# Tuning a helical minibinder for a rotifer leucine-rich repeat

The target is a disease resistance R13L4/SHOC-2-like LRR domain-containing protein from the bdelloid rotifers, and the sequence used here may be just one domain of it. LRR stands for leucine-rich repeat, a fold whose units stack side by side into a curved sheet.

The binding site runs from a helix near the target's N-terminus across the strands of the repeats. It is a largely polar surface of threonines, asparagines and glutamines, bordered by loops that carry several arginines.

Target sequence: MGNTHTANSGSTLKKHIETATKTGVLQYDNKKLKEISPGLCLPNLRTLSLNDNELQTIATEISLMVNLRNLSVRNNQIAQLPDCFGQLKKLENIQLAQNQLRSLPSSFASLNSLRQLVLSNNSFTTIPESILKLTNLQLLDLSSNQITQIPDQIQAIQVDELNLNDNRIAKISEHIRLCPRLKTLRIDRNNLALDAIPAGLLTDSNLSLLSFEGNRFDEKAFQGKEGYEQYMQRFTASRRKLE

Starting binder, 76 residues: DDRDDDRSELARLILREFRRLERSFRRLERRFRRALAKGGGGDNRAAYQDYRNDRYWFRQSLQDLFQDFLQVMRRR

Predicted structure:
Amino acid sequence: MGNTHTANSGSTLKKHIETATKTGVLQYDNKKLKEISPGLCLPNLRTLSLNDNELQTIATEISLMVNLRNLSVRNNQIAQLPDCFGQLKKLENIQLAQNQLRSLPSSFASLNSLRQLVLSNNSFTTIPESILKLTNLQLLDLSSNQITQIPDQIQAIQVDELNLNDNRIAKISEHIRLCPRLKTLRIDRNNLALDAIPAGLLTDSNLSLLSFEGNRFDEKAFQGKEGYEQYMQRFTASRRKLE
Amino acid sequence: DDRDDDRSELARLILREFRRLERSFRRLERRFRRALAKGGGGDNRAAYQDYRNDRYWFRQSLQDLFQDFLQVMRRR
Repeated sequence: MGNTHTANSGSTLKKHIETATKTGVLQYDNKKLKEISPGLCLPNLRTLSLNDNELQTIATEISLMVNLRNLSVRNNQIAQLPDCFGQLKKLENIQLAQNQLRSLPSSFASLNSLRQLVLSNNSFTTIPESILKLTNLQLLDLSSNQITQIPDQIQAIQVDELNLNDNRIAKISEHIRLCPRLKTLRIDRNNLALDAIPAGLLTDSNLSLLSFEGNRFDEKAFQGKEGYEQYMQRFTASRRKLE
Repeated sequence: DDRDDDRSELARLILREFRRLERSFRRLERRFRRALAKGGGGDNRAAYQDYRNDRYWFRQSLQDLFQDFLQVMRRR
């Protein structure tokens, strides 16, 4: 049982809120919290962590947190985000892993400061369209979902790194070669045959790292694929920069 | 005087939150190291990924607090 019966639980939250009013940081992880009360939605808050709680929703009062930059609500039971979430224009880093999300509100397209979005271990069956045009997004983690394909619309995505490990992907649009900044694509443990990897992704794209362990082909088969040598040139060049 | 005491109290509160956040990050780091030592498994892969992704969140949050602390100290 994670729940404690200590007399300080309620007073502890109040003290955290009082401190957060002054510091802009509220950390209230692993407290069996079931809801976000309006008192938690402090306008000056820059950083909010509510990991390992029992939240099923995020209250619309979260829109009051206009200065929020860093949000982590990992390992809760959230099934939907409210539409007002898109009003949080200063959000840069969002961690929502281990929830029950299947979609994002269309208002996510307004989160123009977003740099990192972690949605691993949720219930997505498609890549959410609302985030494809976010110009500052650098990292998207959709690993451990139930996504079945990478669609034509992927060409709009601006990320440097896309993690789709542990999904059900069997089809990848050839438009993926058109992603303007995609350097790293992780597709370990999907349902991909070798011919599902578009040759153009290897021959004429920006990709410098492809991970594919645990699909329907091995490294030896991949080495025989059209574009392997062009891909290896980019991979090798990227490794030399790290030296 | 009273204003200097208030600023000192705020600086202490910011440093306390900084240390709490840093301890949380160190726990995440230890979980990652344990997963790495064990070599594999589903939970271990999740721990590895969480660490890789959460580092940015922690680092940005700690930097914000440090900048807040510096601003408080500069307003003497």

The binder meets the target with two helices. Helix 1 lies against the target's Thr19, Lys22, Thr23 and Gln27, while helix 2 crosses the strands and reaches the loops. A script picks the changes, and each candidate is built on the working design, the best version found up to that point. All structures and outcomes here are computed predictions, with nothing measured in a lab.

## Helix 2 and the repeat strands

The first candidate pairs Arg52Ile with Trp57Ile, which the prediction suggests may make the binder less potent than the working design. Both sit on helix 2. Arg52 forms a salt bridge with the target's Glu161, though it also lies near the target's positively charged Arg186. Trp57 spreads over the target's strands, including Thr47, Asn70, Ser72 and Asn93. With two isoleucines, the binder has no reliable modelled position. Losing the charge pair could contribute, but this candidate cannot separate the two changes, and neither is kept.

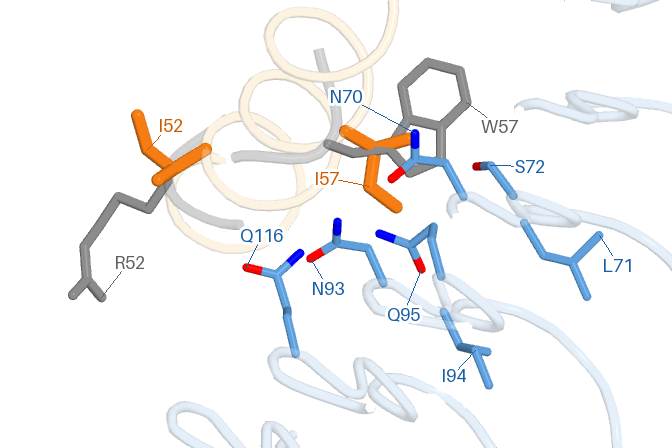
Arg52Ile and Trp57Ile with the target's Asn70, Ser72, Asn93, Gln95 and Gln116, showing old side chains in gray, new ones in orange and target residues in blue. Dashes in these pictures mark polar contacts in a single prediction; some don't hold up in repeat predictions, and the text doesn't count them.

Introducing Gly42Arg is predicted to leave binding about where it was. Position 42 is near the start of helix 2, and neither glycine nor arginine makes a lasting contact with the target from there. The working design keeps its glycine.

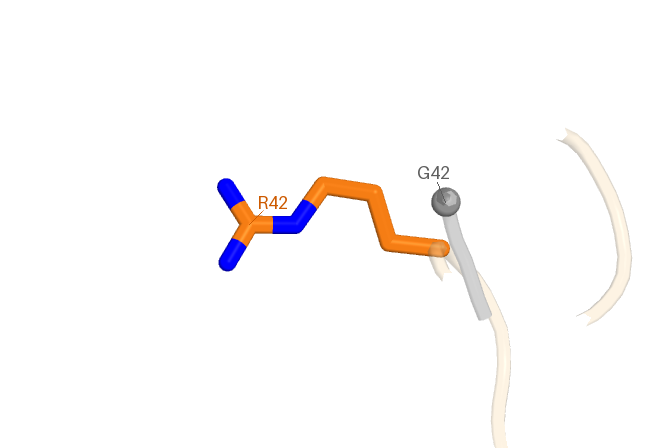
Gly42Arg, with no target residue near enough to be drawn.

Together, Leu10Lys, Arg16Leu and Arg52Trp make the modelled binder less sticky. On helix 1, Leu10 rests against the target's Lys22 and Arg16 hydrogen-bonds to the target's Thr19. The changes bring a positive charge toward that lysine, remove a hydrogen-bond donor and give up the salt bridge from Arg52. Any of these could hurt, and the new complex is too uncertain to show which. All are discarded.

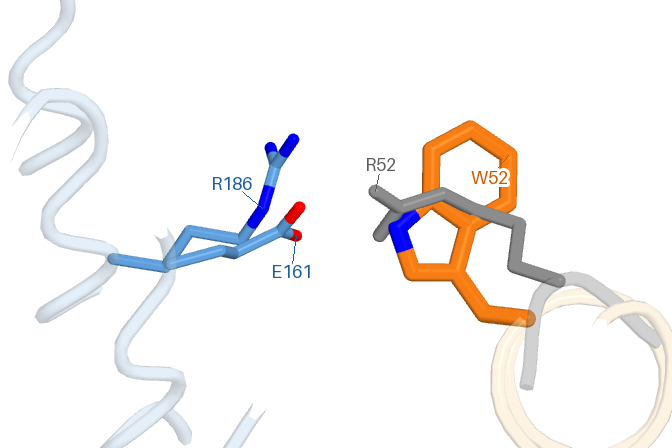
Arg52Trp beside the target's Glu161 and Arg186.

Ser61Leu may make the binder less potent, according to the prediction. Ser61, on helix 2, only grazes the target's Thr47 and Asn70, and the leucine version cannot be placed with confidence. A plausible reading is that leucine is too bulky for this spot, or that these polar neighbours prefer a hydroxyl group. Serine stays.

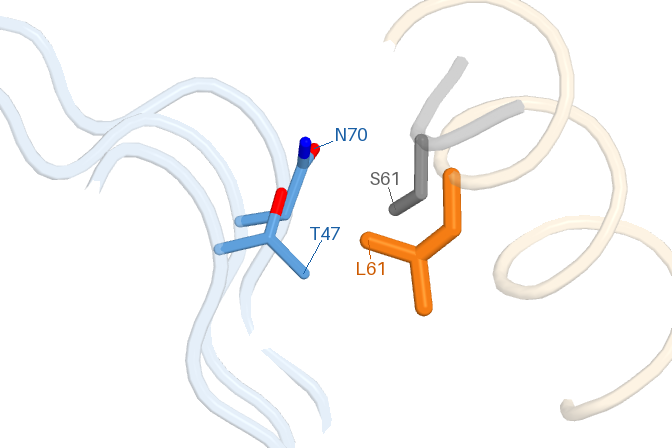
Ser61Leu next to the target's Thr47 and Asn70.

## The target's Gln27 and the edges of the site

Introducing Glu17Thr, Leu21Ser and Gln60Thr is expected to lower binding. Glu17 lies along the target's Thr19 and Thr23 and has a backbone-mediated hydrogen bond with the target's Gln27, which Leu21 also leans on. Gln60, on helix 2, only brushes the target's Asn70 and Asn93. The candidate settles into no dependable arrangement. Shorter side chains may leave helix 1 without enough support, although no one change can be blamed, and the set is dropped.

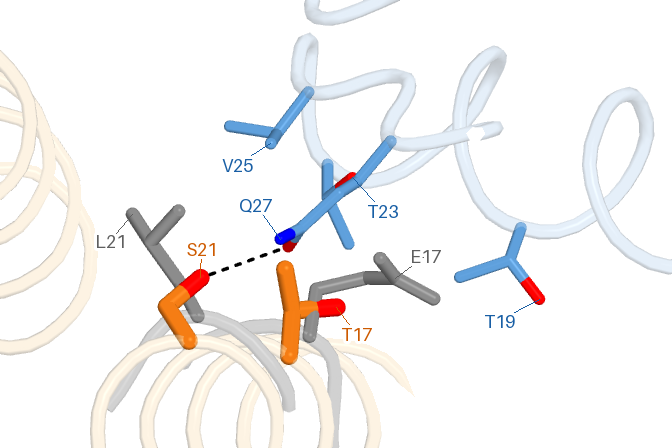
Glu17Thr and Leu21Ser facing the target's Thr19, Thr23, Val25 and Gln27.

Asp50Ser leaves the modelled binder no more or less sticky. Asp50, on helix 2, has only a glancing contact with the target's Arg74 and Ser120, and serine loses even that. An aspartate near an arginine can look valuable, but this one appears to add little. The change is not adopted.

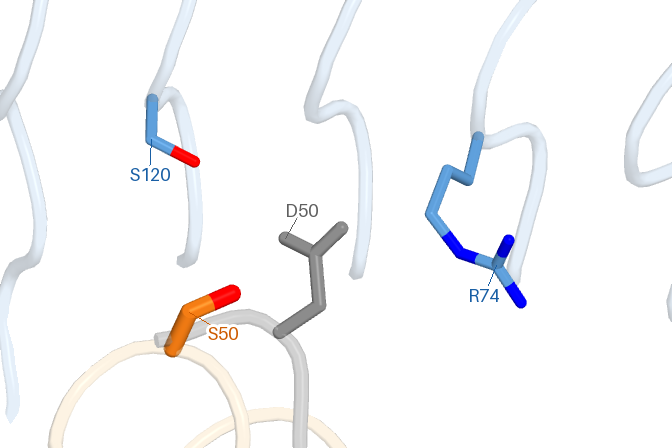
Asp50Ser near the target's Arg74 and Ser120.

With Ile14Tyr, Gln49Asn and Tyr56Phe, the binder is predicted to be about equally potent. Tyr14 covers the target's Thr23 as isoleucine did. The shorter amide at position 49 moves its hydrogen bond from the target's Ser143 to Asn163, and Phe56 keeps the contact with the target's Gln116 while adding Asn93. Elsewhere, binder Asp68 sits closer against the target's Arg46, but Glu17 and Arg20 lose their hydrogen bonds to the target. The gains and losses may simply cancel, and the working design is unchanged.

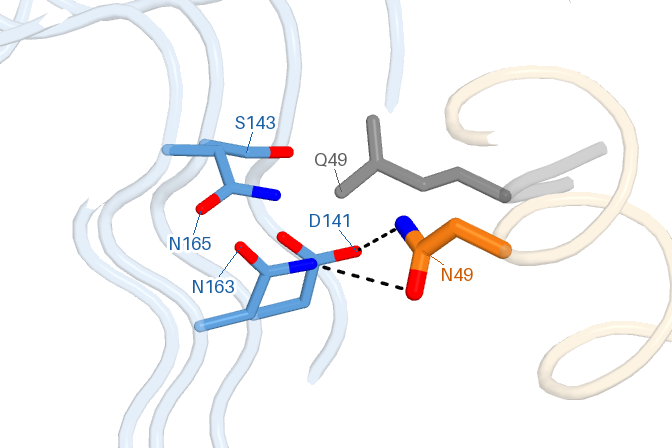
Gln49Asn among the target's Asp141, Ser143, Asn163 and Asn165.

Introducing Leu21Arg is predicted to lower binding. Leucine offers a compact, nonpolar surface to the target's Gln27, and with arginine in its place the binder's position becomes uncertain. Since the serine version also belongs to a losing candidate, leucine's shape and greasiness may both matter here. Leu21 is retained.

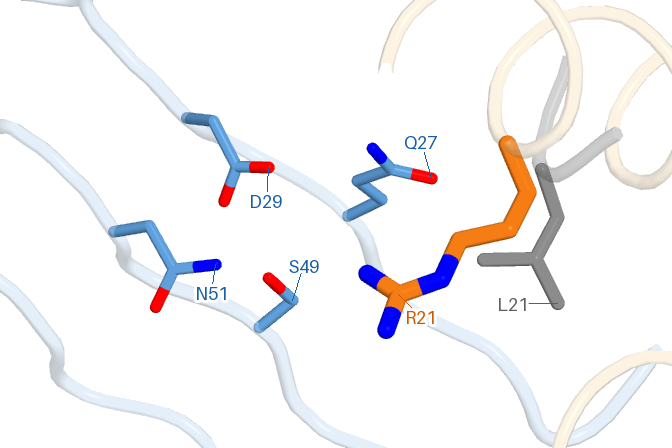
Leu21Arg with the target's Gln27, Asp29, Ser49 and Asn51.

## Around the target's Thr47 and Asn70

Gly42Arg, Gln60Ser and Ser61Thr together make the modelled binder stickier. Where Gln60 only skimmed the surface, Ser60 hydrogen-bonds to the target's Asn70. Thr61 hydrogen-bonds to the target's Thr47 and nestles against both it and Val25. Threonine keeps serine's hydroxyl and adds just a methyl group, which seems to suit a spot where leucine fared badly.

Arg42 makes only faint contact with the target's Glu213 and was neutral alone, so the gain probably comes from positions 60 and 61, in unknown shares. On helix 1, Arg20 now hydrogen-bonds to the side chain of the target's Gln27, while the earlier hydrogen bonds from Glu17 and Arg20 disappear. This candidate becomes the working design.

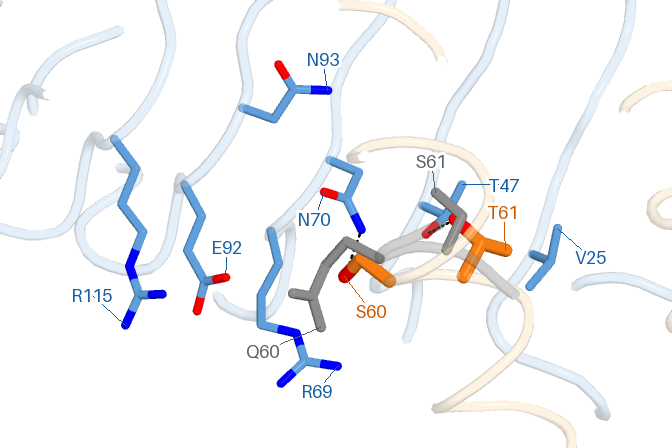
Gln60Ser and Ser61Thr with the target's Val25, Thr47, Arg69, Asn70 and Asn93.

Leu13Gln with Ser60Asn may make the binder far less potent, by the prediction. Leu13 is tucked against the target's Thr19, Lys22 and Thr23, whose methyl and methylene groups offer a small nonpolar patch. Glutamine is probably a poor match for it, and asparagine may be too large to reproduce serine's hydrogen bond to the target's Asn70. No trustworthy complex emerges to test either idea, and both changes are rejected.

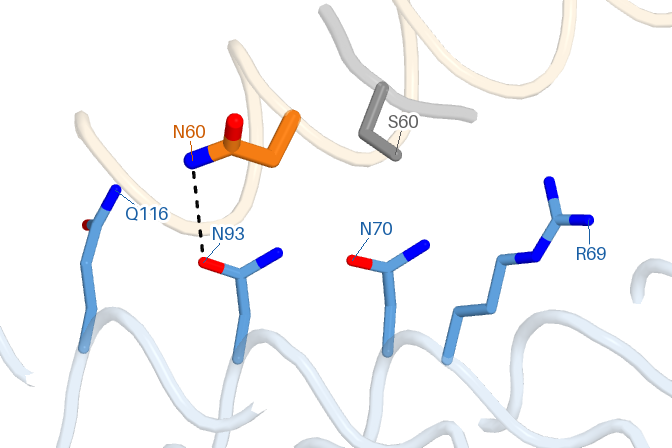
Ser60Asn beside the target's Arg69, Asn70, Asn93 and Gln116.

Introducing Arg16Met, Arg52Leu and Asp64Asn is expected to lower binding. Met16 loses a light touch on the target's Thr19, and Leu52 loses the salt bridge to the target's Glu161 with nothing in its place. Asp64 lies against the target's Arg46 and forms a salt bridge with Arg69, whereas neutral Asn64 manages only a hydrogen bond to Arg69.

Binder Ser60 gains a hydrogen bond to the target's Asn93, but Thr61 loses its bond to the target's Thr47, and Glu17 leaves the target's Thr19. The missing charge pairs are a likely cause, and the candidate is set aside.

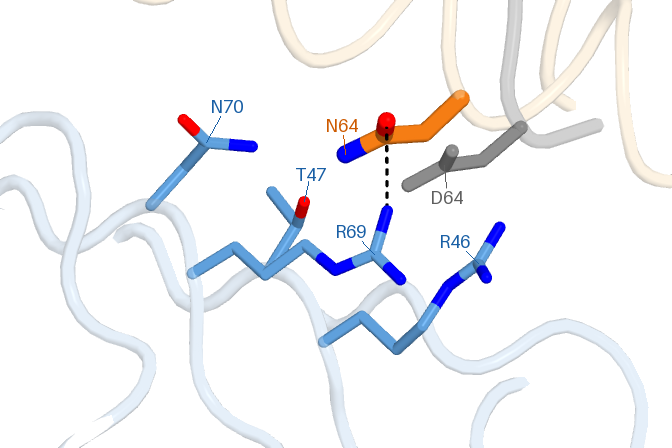
Asp64Asn with the target's Arg46, Thr47, Arg69 and Asn70.

## Helix 1 and its partners on helix 2

Arg7Asn and Ser24Gln make the modelled binder stickier. Position 7 has no consistent contact with the target before or after. Ser24 has none either, but the longer Gln24 reaches the target's Gln27 and forms a hydrogen bond. Amides pair well because each can both donate and accept. That new bond is the most visible explanation, though Gln24 is not tested alone. Both changes enter the working design.

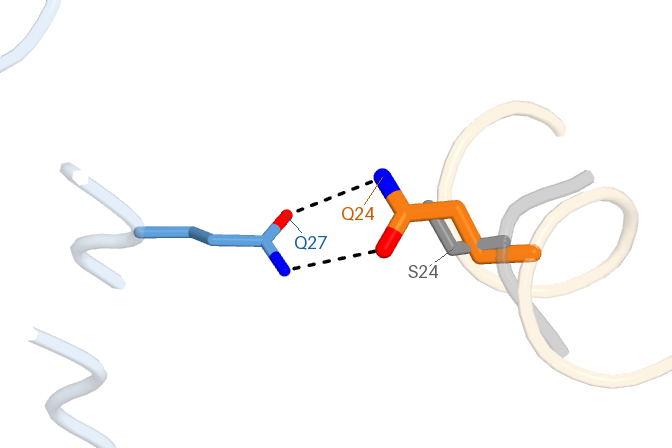
Ser24Gln and the target's Gln27.

The combination of Leu21Ala, Arg45Gln and Leu65Glu is predicted to make the binder far less potent. Leu21 now lightly touches the target's Val25 and Gln27, and Leu65, on helix 2, presses on the same valine. Arg45 lies against the target's Arg189 despite their matching charges. The altered binder has no convincing placement. Shrinking one leucine and charging the other probably strips nonpolar cover from the valine, outweighing any relief from separating the arginines. None of the changes is kept.

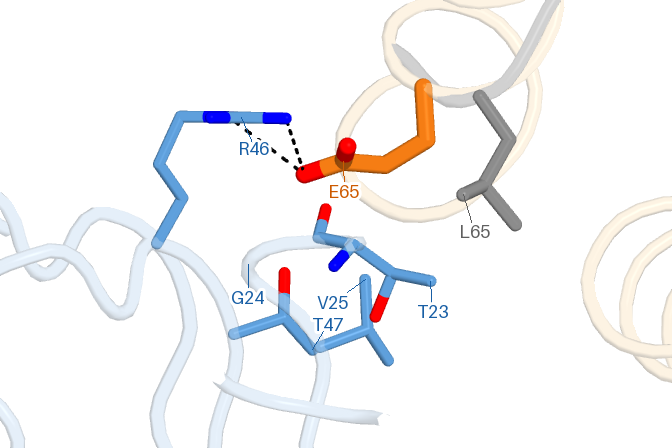
Leu65Glu near the target's Thr23, Val25, Arg46 and Thr47.

Introducing Leu13Lys, Arg20Gln and Asn53Tyr is expected to lower binding sharply. Lys13 retains only a slight contact with the target's Thr23, and its charge may be unwelcome near the target's Lys22. Gln20 loses arginine's hydrogen bond to the target's Gln27.

Tyr53, on helix 2, actually touches more than asparagine did, lying over the target's Gln95, Val118 and Asp141 and hydrogen-bonding to the aspartate. However, binder Arg45 and Tyr56 lose their hold on the target's Arg189 and Gln116, respectively. Extra contacts at one position do not guarantee a better interface, and the working design stands.

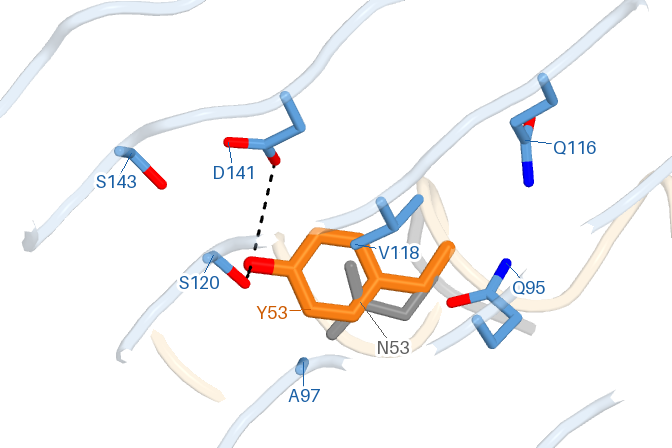
Asn53Tyr over the target's Gln95, Gln116, Val118 and Asp141.

## The middle and far end of helix 2

Trp57Ile, this time alone, makes the modelled binder stickier. Tryptophan covers the target's Thr47, Ser49, Asn70 and Ser72, while isoleucine sits on a smaller patch formed by Asn70 and Asn93. The contacts alone do not explain the gain, though a compact side chain may let the helix seat more comfortably on the strands.

The same change was part of the losing first candidate. That casts suspicion on Arg52Ile, with the caveat that the surrounding design has since changed. Ile57 is carried forward.

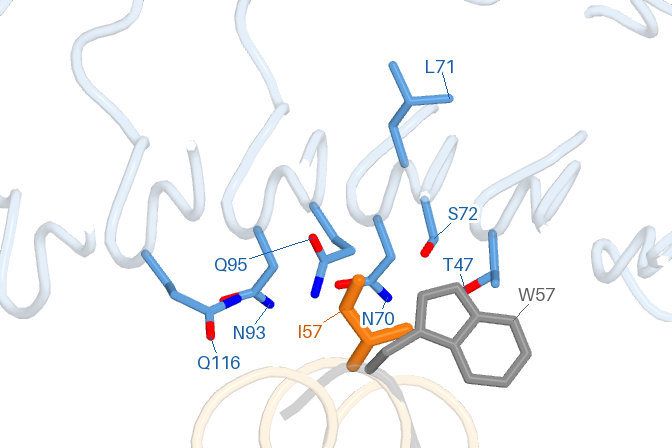
Trp57Ile against the target's Thr47, Asn70, Ser72 and Asn93.

Arg20Lys, Asn53Thr and Asp64Ser may make the binder less potent, the prediction indicates. Lys20 fails to keep the hydrogen bond to the target's Gln27. Thr53 stays on the target's Val118 but trades the bond to Asp141 for bonds with Gln95 and Gln116. Ser64 hydrogen-bonds to the target's Arg46 but cannot form the salt bridge to Arg69.

Binder Gln49 also loses its bond to the target's Ser143, while Glu17 gains contact with the target's Thr23. The new interactions apparently fall short of the old ones, and the changes are left out.

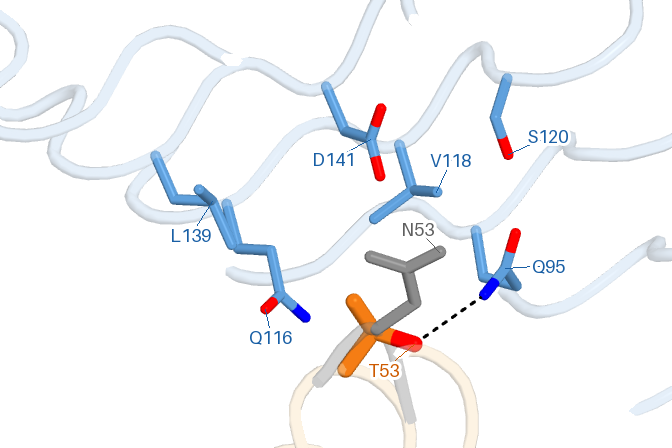
Asn53Thr with the target's Gln95, Gln116, Val118 and Asp141.

Introducing Leu65Ala is predicted to lower binding. Leucine reaches the target's Val25, and alanine is too short to stay in touch. Binder Glu17 picks up the target's Thr23, but Asn53 loses its hydrogen bond to the target's Asp141. As a lone change, this supports the idea that the valine needs a sizeable nonpolar partner. Leu65 remains.

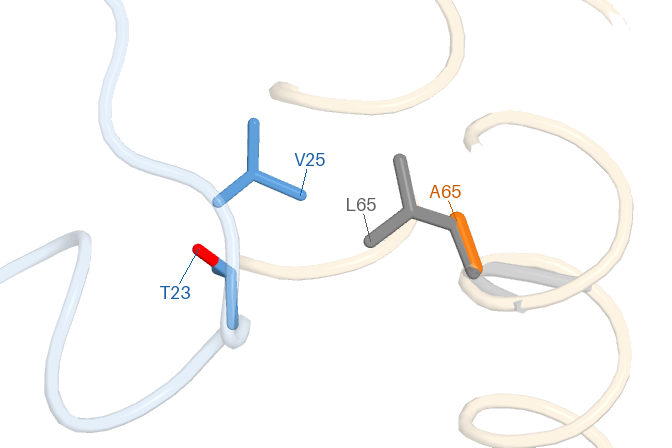
Leu65Ala beside the target's Thr23 and Val25.

## What this target wants from a binder

The best design overall carries Arg7Asn, Ser24Gln, Gly42Arg, Trp57Ile, Gln60Ser and Ser61Thr. It is predicted to bind far better than the starting binder, and its interface is modelled with confidence.

Final binder: DDRDDDNSELARLILREFRRLERQFRRLERRFRRALAKGGGRDNRAAYQDYRNDRYIFRSTLQDLFQDFLQVMRRR

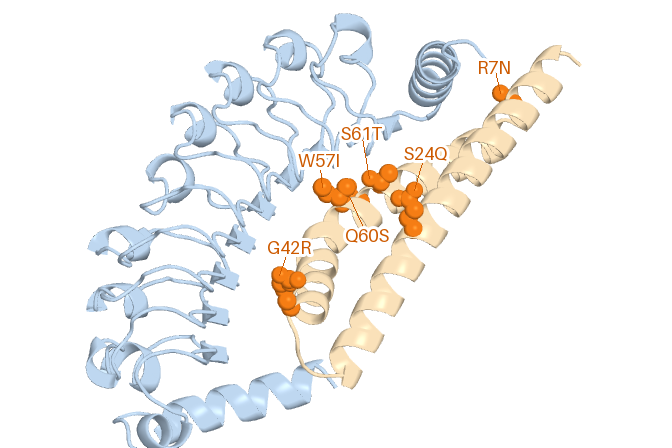
The whole final complex, with the target in pale blue, the binder in pale orange and the side chains that differ from the start as orange spheres.

Over the strands, the predictions favor modest side chains on helix 2: isoleucine at 57 against the target's Asn70 and Asn93, and small hydroxyl-bearing residues at 60 and 61 to bond with the target's Asn70 and Thr47. Binder Asn53 extends this polar fit to the target's Asp141.

They favor leucines at binder position 13, against the target's helix, and at 21 and 65, near the target's Val25. The evidence is most direct for 21 and 65, where single changes lose ground. The target's Gln27 appears to want long hydrogen-bonding partners, supplied by Arg20 and Gln24.

Around the rim, binder aspartates 54, 64 and 68 pair with the target's Arg74, Arg69 and Arg46, although only 64 was varied, and always alongside other changes. Arg52 looks worth keeping because every candidate that replaces it does worse, but it is never changed alone and its salt bridge is absent from the final model.

The predictions argue against leucine at 61, against shrinking the interface leucines or making them polar or charged, and against removing the negative charge at 64.